A tyrosine on one of the target's helices, with a tryptophan right beside it, marked the site on this DUF732 domain-containing protein from Mycobacterium fragae. The structures and binding effects described here were all computed, and none was measured.

The target sequence was: MVAGIWLAPIAHADPQDQPFLSFLAEHNVGGDANTAIRAAHIACAQFTDGLPTSTVEAIVARQVPAVGGDRYWIMAGARQFYCPN

The starting design, a 94-residue minibinder, was: LRRLAARVTRREPGHMDRGMAHTIKVNKLRMRIHAAERTRAAGLPPPSPAAVEALSPGTRRRLERMERRERRMMRRVARVKRRRERLERRIAAL

Folding the sequences together gives this model.
């Protein structure tokens, strides 16, 4: 079979998620990809509501504690790839 | 003590916003470099003068400087958060 990379990133089926997950990998963000994507969408909903970045961070920390210190990168990725501005 | 805590809390969002905006700028440059590298790896000529510049050692050095600045900004954000948390604990102990 050609390159296991094609098979390994099955979570990248949505084209929108591939740049986000690549960004996280660049910053050594590990853990479950689906959890990170869920946290990114939670953050994006709050950004879209106009909440300040520090408030969004507190909400992500409360609702998705598993991401821990990685939440900064997840939020930056969400802002860049899911809800720019 | 409450005035100090309010001042620190007021400044934290600014540090977070500036840090995140910088992180996004760093990643945009990284993506340009990686895209140019992918085109070269595919054996294709660069599609534009900007792609040629993205492959230059100067651009790589610029990315490295921006990444160092990003780490400094993140350390500052962390310091402001720790200070706020300590002040909040002191207020709660009153």
């Amino acid at each position: 079979m050609v390159a296991g990379i094609w098979l390994a990133p099955i979570a990248h089926a949505d084209p929108q998620d591939q740049p986000f997950l690549s960004f996280l990998a660049e910053h050594n963000v590990g853990g479950d990809a689906n959890t990170a994507i869920r946290a990114a969408h939670i953050a994006c909903a709050q950004f879209t509501d106009g909440l300040p970045t520090s408030t969004v961070e507190a909400i992500v920390a409360r609702q998705v504690p598993a991401v821990g210190g990685d939440r900064y990168w997840i939020m930056a990725g969400a802002r860049q790839f899911y809800c720019p501005n | 003590l409450r005035r100090l805590a309010a001042r620190v809390t007021r400044r934290e969002p600014g540090h977070m916003d500036r840090g995140m905006a910088h992180t996004i700028k760093v990643n945009k440059l990284r993506m340009r470099i990686h895209a140019a590298e992918r085109t070269r790896a595919a054996g294709l000529p660069p599609p534009s003068p900007a792609a040629v510049e993205a492959l230059s050692p100067g651009t790589r050095r610029r990315l490295e400087r921006m990444e160092r600045r990003e780490r400094r900004m993140m350390r500052r954000v962390a310091r402001v958060k720790r200070r706020r948390e300590r002040l909040e604990r002191r207020i709660a102990a009153l």

The binder's first helix lay across the target from T53 and E57, past the aromatic pair Y72 and W73, to F23, E26, Q80 and F81. Its third helix also reached that pair. Each candidate carried substitutions in the binder and was compared with the reference, the best design up to that point.

R30Y replaced a first-helix arginine that lay against target E26 and formed a salt bridge with it. In the prediction, it rendered the binder far less sticky toward the target. No reliable pose emerged, so the tyrosine's contacts were unknown, but a neutral ring could not have kept the charge pairing.

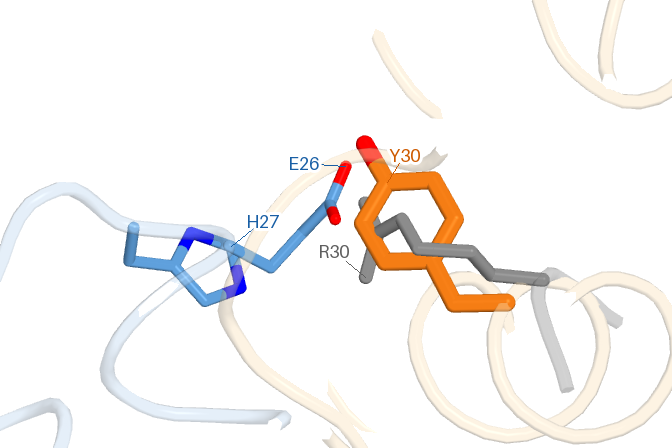
R30Y near target E26 and H27, with the variant laid onto the earlier design's pose, the old side chain in gray, the new one in orange and target residues in blue. Each close-up shows one of several predicted models, with close polar atoms joined by dashes; the text counts only contacts that most of the models share.

T23R/E70R altered both helices. Binder T23 had touched target F23 and W73 and hydrogen-bonded to Y72, while binder E70 had rested on W73. My read of the prediction was a large loss in affinity. The complex could not be modelled with confidence. Arginine may have been too long for the threonine's place among the rings, but neither substitution was tested alone.

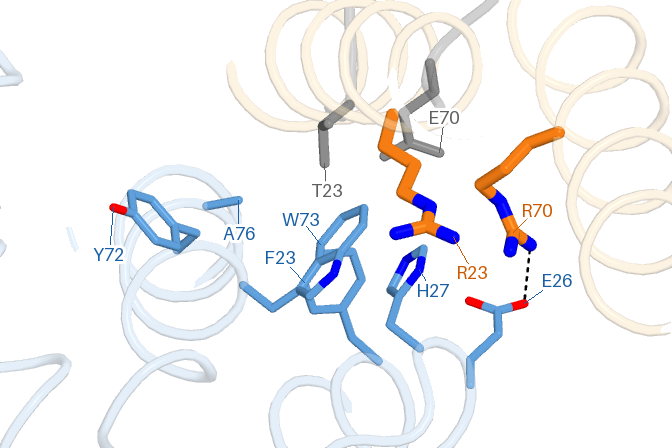
T23R/E70R with target F23, E26, H27, Y72, W73 and A76.

M20Y changed a methionine nestled among target T53, Y72, M75, A76 and R79, with a backbone hydrogen bond to Y72. The variant's predicted affinity decreased sharply, and there was no trustworthy pose to inspect. A flexible methionine can follow the contours of a hollow, which a rigid, wider ring probably could not.

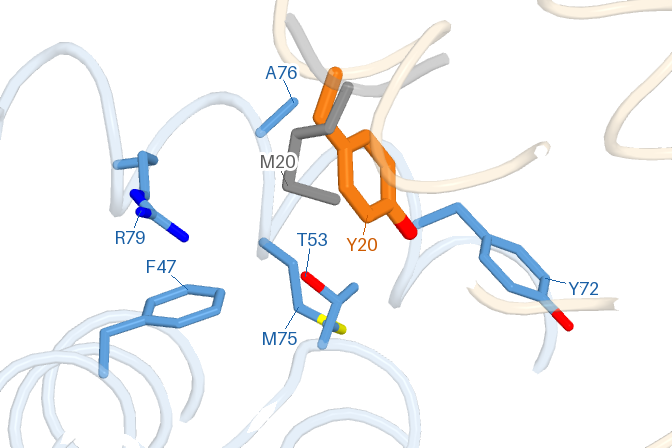
M20Y with target F47, T53, Y72, M75, A76 and R79.

N27F removed an asparagine that touched target F23 and Q80 and hydrogen-bonded to the latter. With this substitution, binding was expected to be much poorer. The binder's placement was again uncertain, though phenylalanine would have added bulk while offering the glutamine no polar partner.

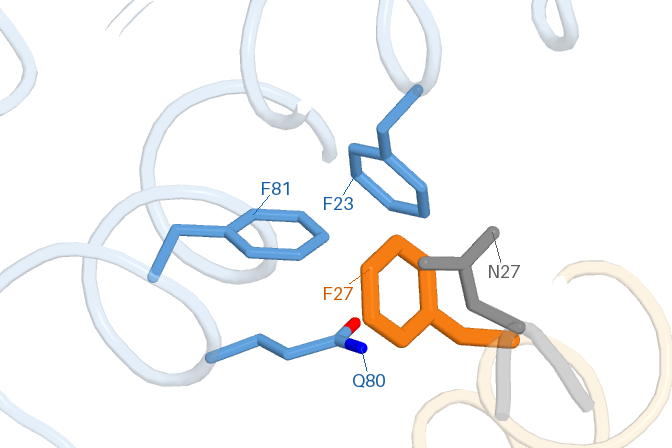
N27F near target F23, Q80 and F81, with the variant laid onto the earlier design's pose.

R30N/M74I changed the arginine paired with target E26 and a third-helix methionine lying on target Y72 and W73. The computed effect on binding was about neutral, and the starting design remained the reference. Binder N30 hydrogen-bonded to E26 in place of the salt bridge, I74 kept both rings, and M16 picked up Y72. Either both substitutions were harmless or their effects cancelled.

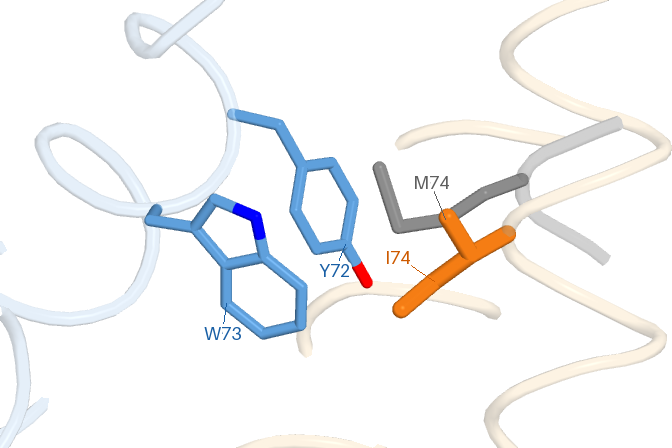
M74I with target Y72 and W73.

M74I was then made alone, at that same methionine on the aromatic pair. Predicted affinity rose, and this candidate became the reference. The isoleucine touched the same target residues, so the contacts did not explain the gain, although a less flexible side chain may lose less freedom on binding. The result also suggested that R30N had offset this benefit.

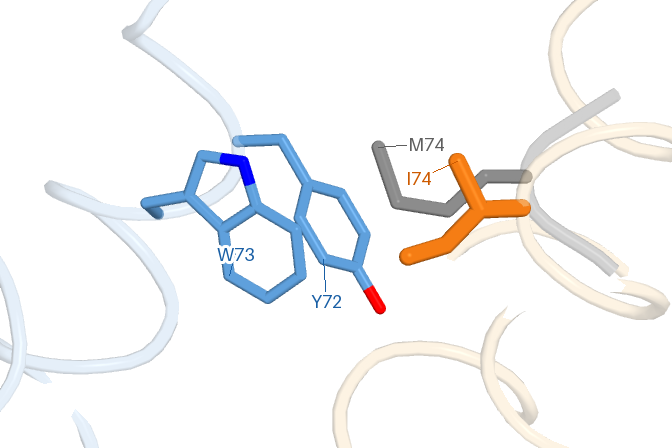
M74I with target Y72 and W73.

G19L put a side chain on a first-helix glycine whose only contact was a backbone hydrogen bond to target Y72. It rendered the modelled binder stickier and was carried forward. The leucine kept that bond and leaned on the ring. Nearby contacts shifted: binder M16 reached target S54, while I74's contact and M20's backbone bond with Y72 lapsed. Covering the tyrosine probably helped, as may leucine's greater preference for helices.

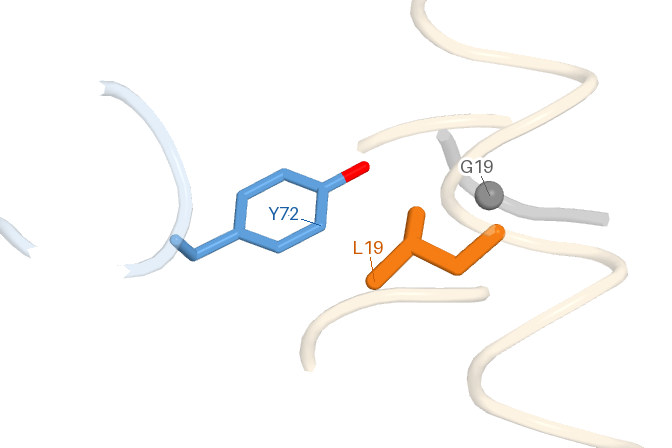
G19L with target Y72.

M16N exchanged a methionine spanning target T53, S54 and E57 for a shorter, polar residue. I read the computed result as a large loss in affinity. The asparagine still touched T53 and S54 but fell short of E57, and binder M20 came away from T53. This stretch apparently needed methionine's reach and nonpolar surface.

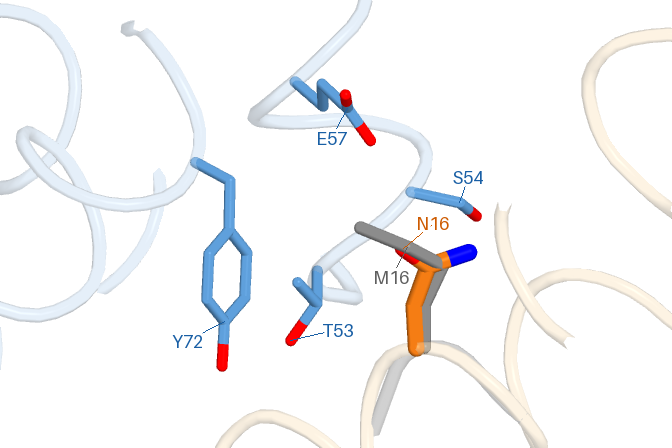
M16N with target T53, S54, E57 and Y72.

P13D replaced a first-helix proline that only grazed target S54. The variant's predicted affinity increased, making it the new reference. The aspartate hydrogen-bonded to both the backbone and the side chain of S54, and binder M20 gained target F47. A carboxylate is a good acceptor for backbone amides and hydroxyls, which likely explained the improvement.

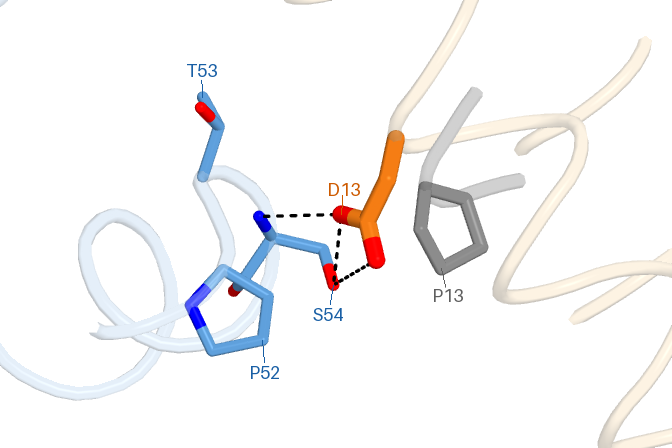
P13D with target P52, T53 and S54.

E70D shortened the third-helix glutamate resting on target W73. With this change, binding was expected to be poorer. The aspartate scarcely reached the ring. Since the charge was unchanged, glutamate's extra methylene seemed to be what mattered.

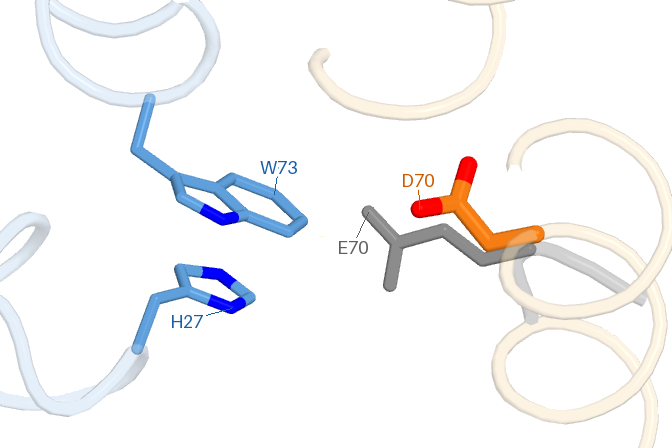
E70D with target H27 and W73.

I24V/R30H trimmed a first-helix isoleucine that touched target R79 and Q80, and replaced the arginine paired with target E26. The predicted effect on binding was negative. The valine held only Q80, the histidine made a hydrogen bond to E26 instead of a salt bridge, and binder M31 left target F81. Any of these losses could have contributed.

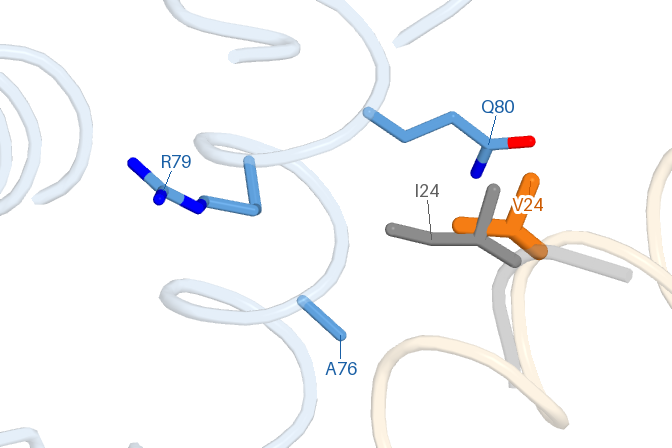
I24V with target A76, R79 and Q80.

L19K put a positive charge in place of the leucine that lay on target Y72 and bonded to it through the backbone. Computed affinity fell steeply. The lysine still touched the ring, but the backbone bond was gone, and binder M20 and T23 lost target F47 and F23, respectively. The helix seemed to have settled less well into the site.

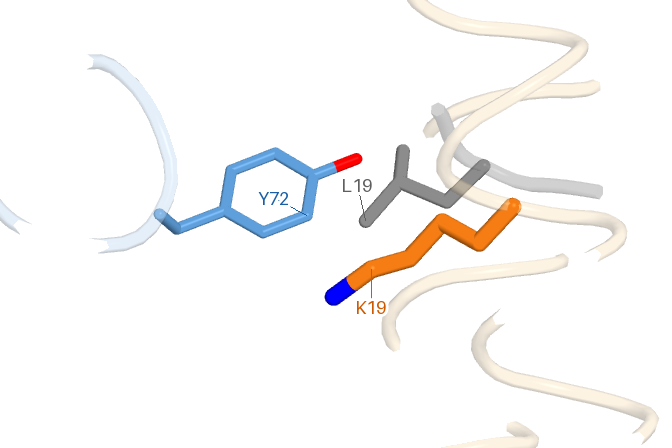
L19K with target Y72.

L19I/M31H changed that same leucine on target Y72, along with a first-helix methionine touching target F81. The pair rendered the binder much less sticky in the model. The isoleucine preserved both kinds of contact with Y72, whereas the histidine found no lasting partner, and binder M20 lost target A76. That cast suspicion on M31H, though isoleucine's branching close to the backbone could also have hurt.

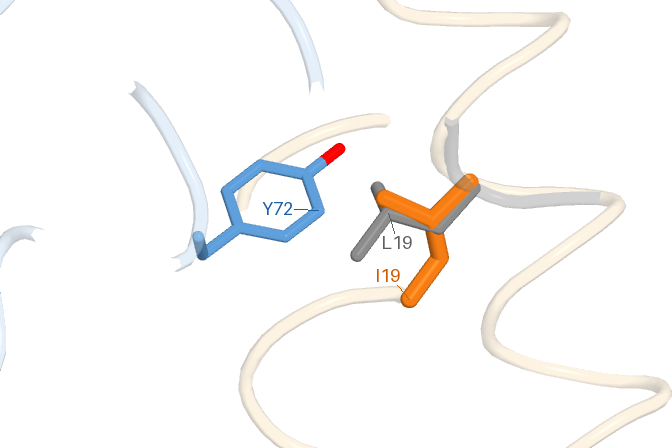
L19I with target Y72.

L19E introduced a negative charge at the leucine covering target Y72. My read of the prediction was no real difference, and the reference kept its leucine. The glutamate lay on the tyrosine and hydrogen-bonded to it, perhaps making up for the bond that binder T23 lost to the same residue. Position 19 thus did not appear to be strictly hydrophobic.

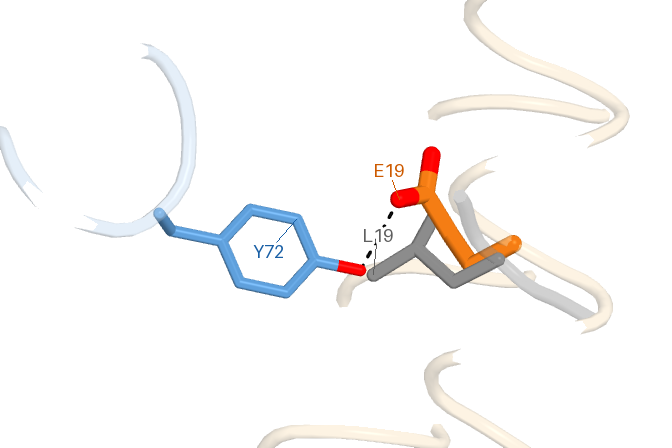
L19E with target Y72.

M31L swapped the methionine on target F81 for another nonpolar residue. The variant's predicted affinity decreased. Like histidine before it, leucine made no stable contact with the target, and binder I24 also slipped off target R79. Reaching F81 probably took methionine's longer, unbranched chain.

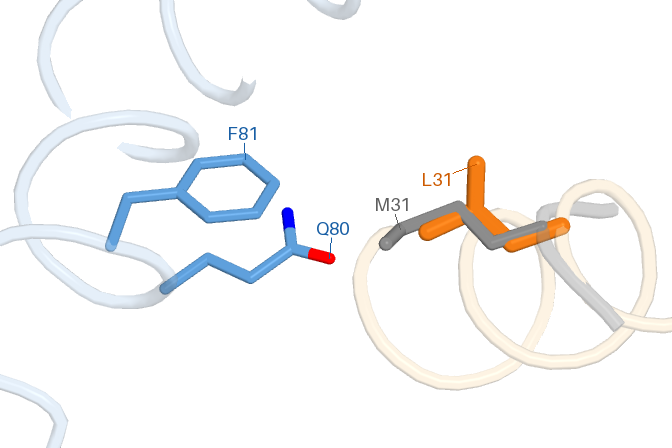
M31L with target Q80 and F81.

E12L/I74F replaced a first-helix glutamate uncomfortably close to the like charge of target E57, and the isoleucine that by then touched only target W73. With both made, binding was expected to be better, and the pair entered the reference. Binder L12 settled on target S54, F74 spanned Y72 and W73, and T23 gained A76. Relief of repulsion and broader aromatic packing were both plausible, and the credit could not be divided.

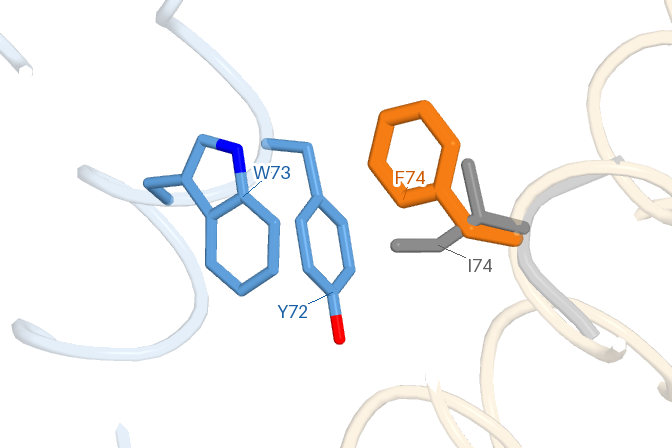
I74F with target Y72 and W73.

N27F was tried in this newer background, where the asparagine still touched target F23 and hydrogen-bonded to Q80. The computed effect was strongly negative. This time there was a pose: the ring lay against target F23, E26 and H27, away from Q80. Binder I24 lost R79 and M31 lost F81, and a new salt bridge from binder D17 to target R79 evidently did not compensate. The bulky ring seemed to have pushed the helix out of place.

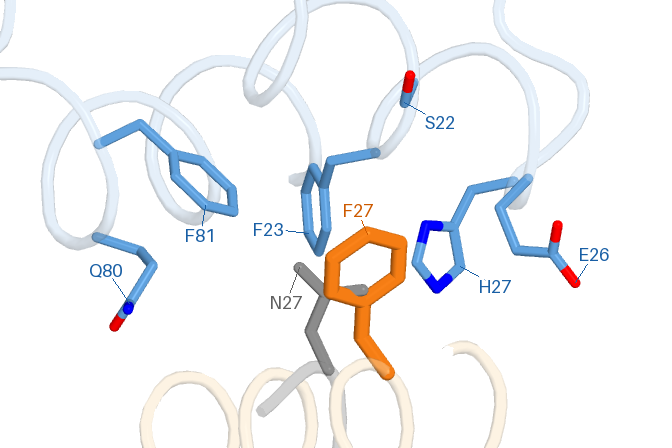
N27F with target S22, F23, E26, H27, Q80 and F81.

L19F enlarged the leucine that rested on target Y72 and bonded to it through the backbone. Predicted affinity fell a long way. The phenylalanine went to target W73 instead, binder T23 lost its hydrogen bond to Y72, and M20 lost Y72 and R79. The ring was probably too large to sit on the tyrosine without disturbing its neighbours.

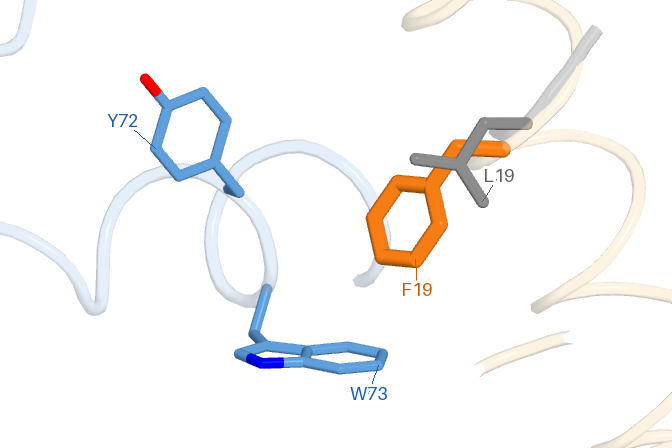
L19F with target Y72 and W73.

The best design overall was the E12L/I74F candidate, which differed from the start by E12L/P13D/G19L/M74F. It had a confidently modelled interface and was predicted to bind far better than the starting design.

Its sequence was: LRRLAARVTRRLDGHMDRLMAHTIKVNKLRMRIHAAERTRAAGLPPPSPAAVEALSPGTRRRLERMERRERRMFRRVARVKRRRERLERRIAAL

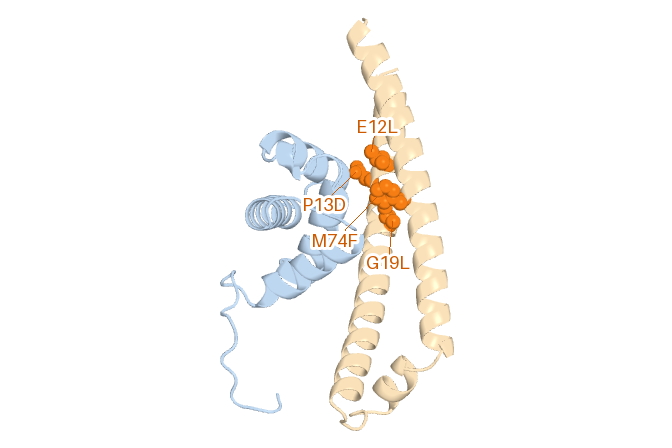
The whole final complex, with the target in pale blue, the binder in pale orange and side chains that differ from the start as orange spheres.

The predictions favored a binder built around target Y72 and W73. That meant leucine at binder position 19, with glutamate about as good, a flexible methionine at 20 in the neighbouring hollow, and a small, hydrogen-bonding threonine at 23. From the third helix, they favored glutamate over aspartate at 70 and a hydrophobic residue at 74, either isoleucine or, together with leucine at 12, phenylalanine.

Toward target T53, S54 and E57, the preferred binder residues were an aspartate at 13 to accept hydrogen bonds and a long methionine at 16. At the other end, the best model kept binder I24 against target R79 and Q80, N27 bonded to Q80, R30 paired with E26 and M31 reaching F81. The predictions argued against aromatic rings at binder positions 19, 20, 27 and 30, against lysine at 19, and against shorter side chains at 16, 31 and 70.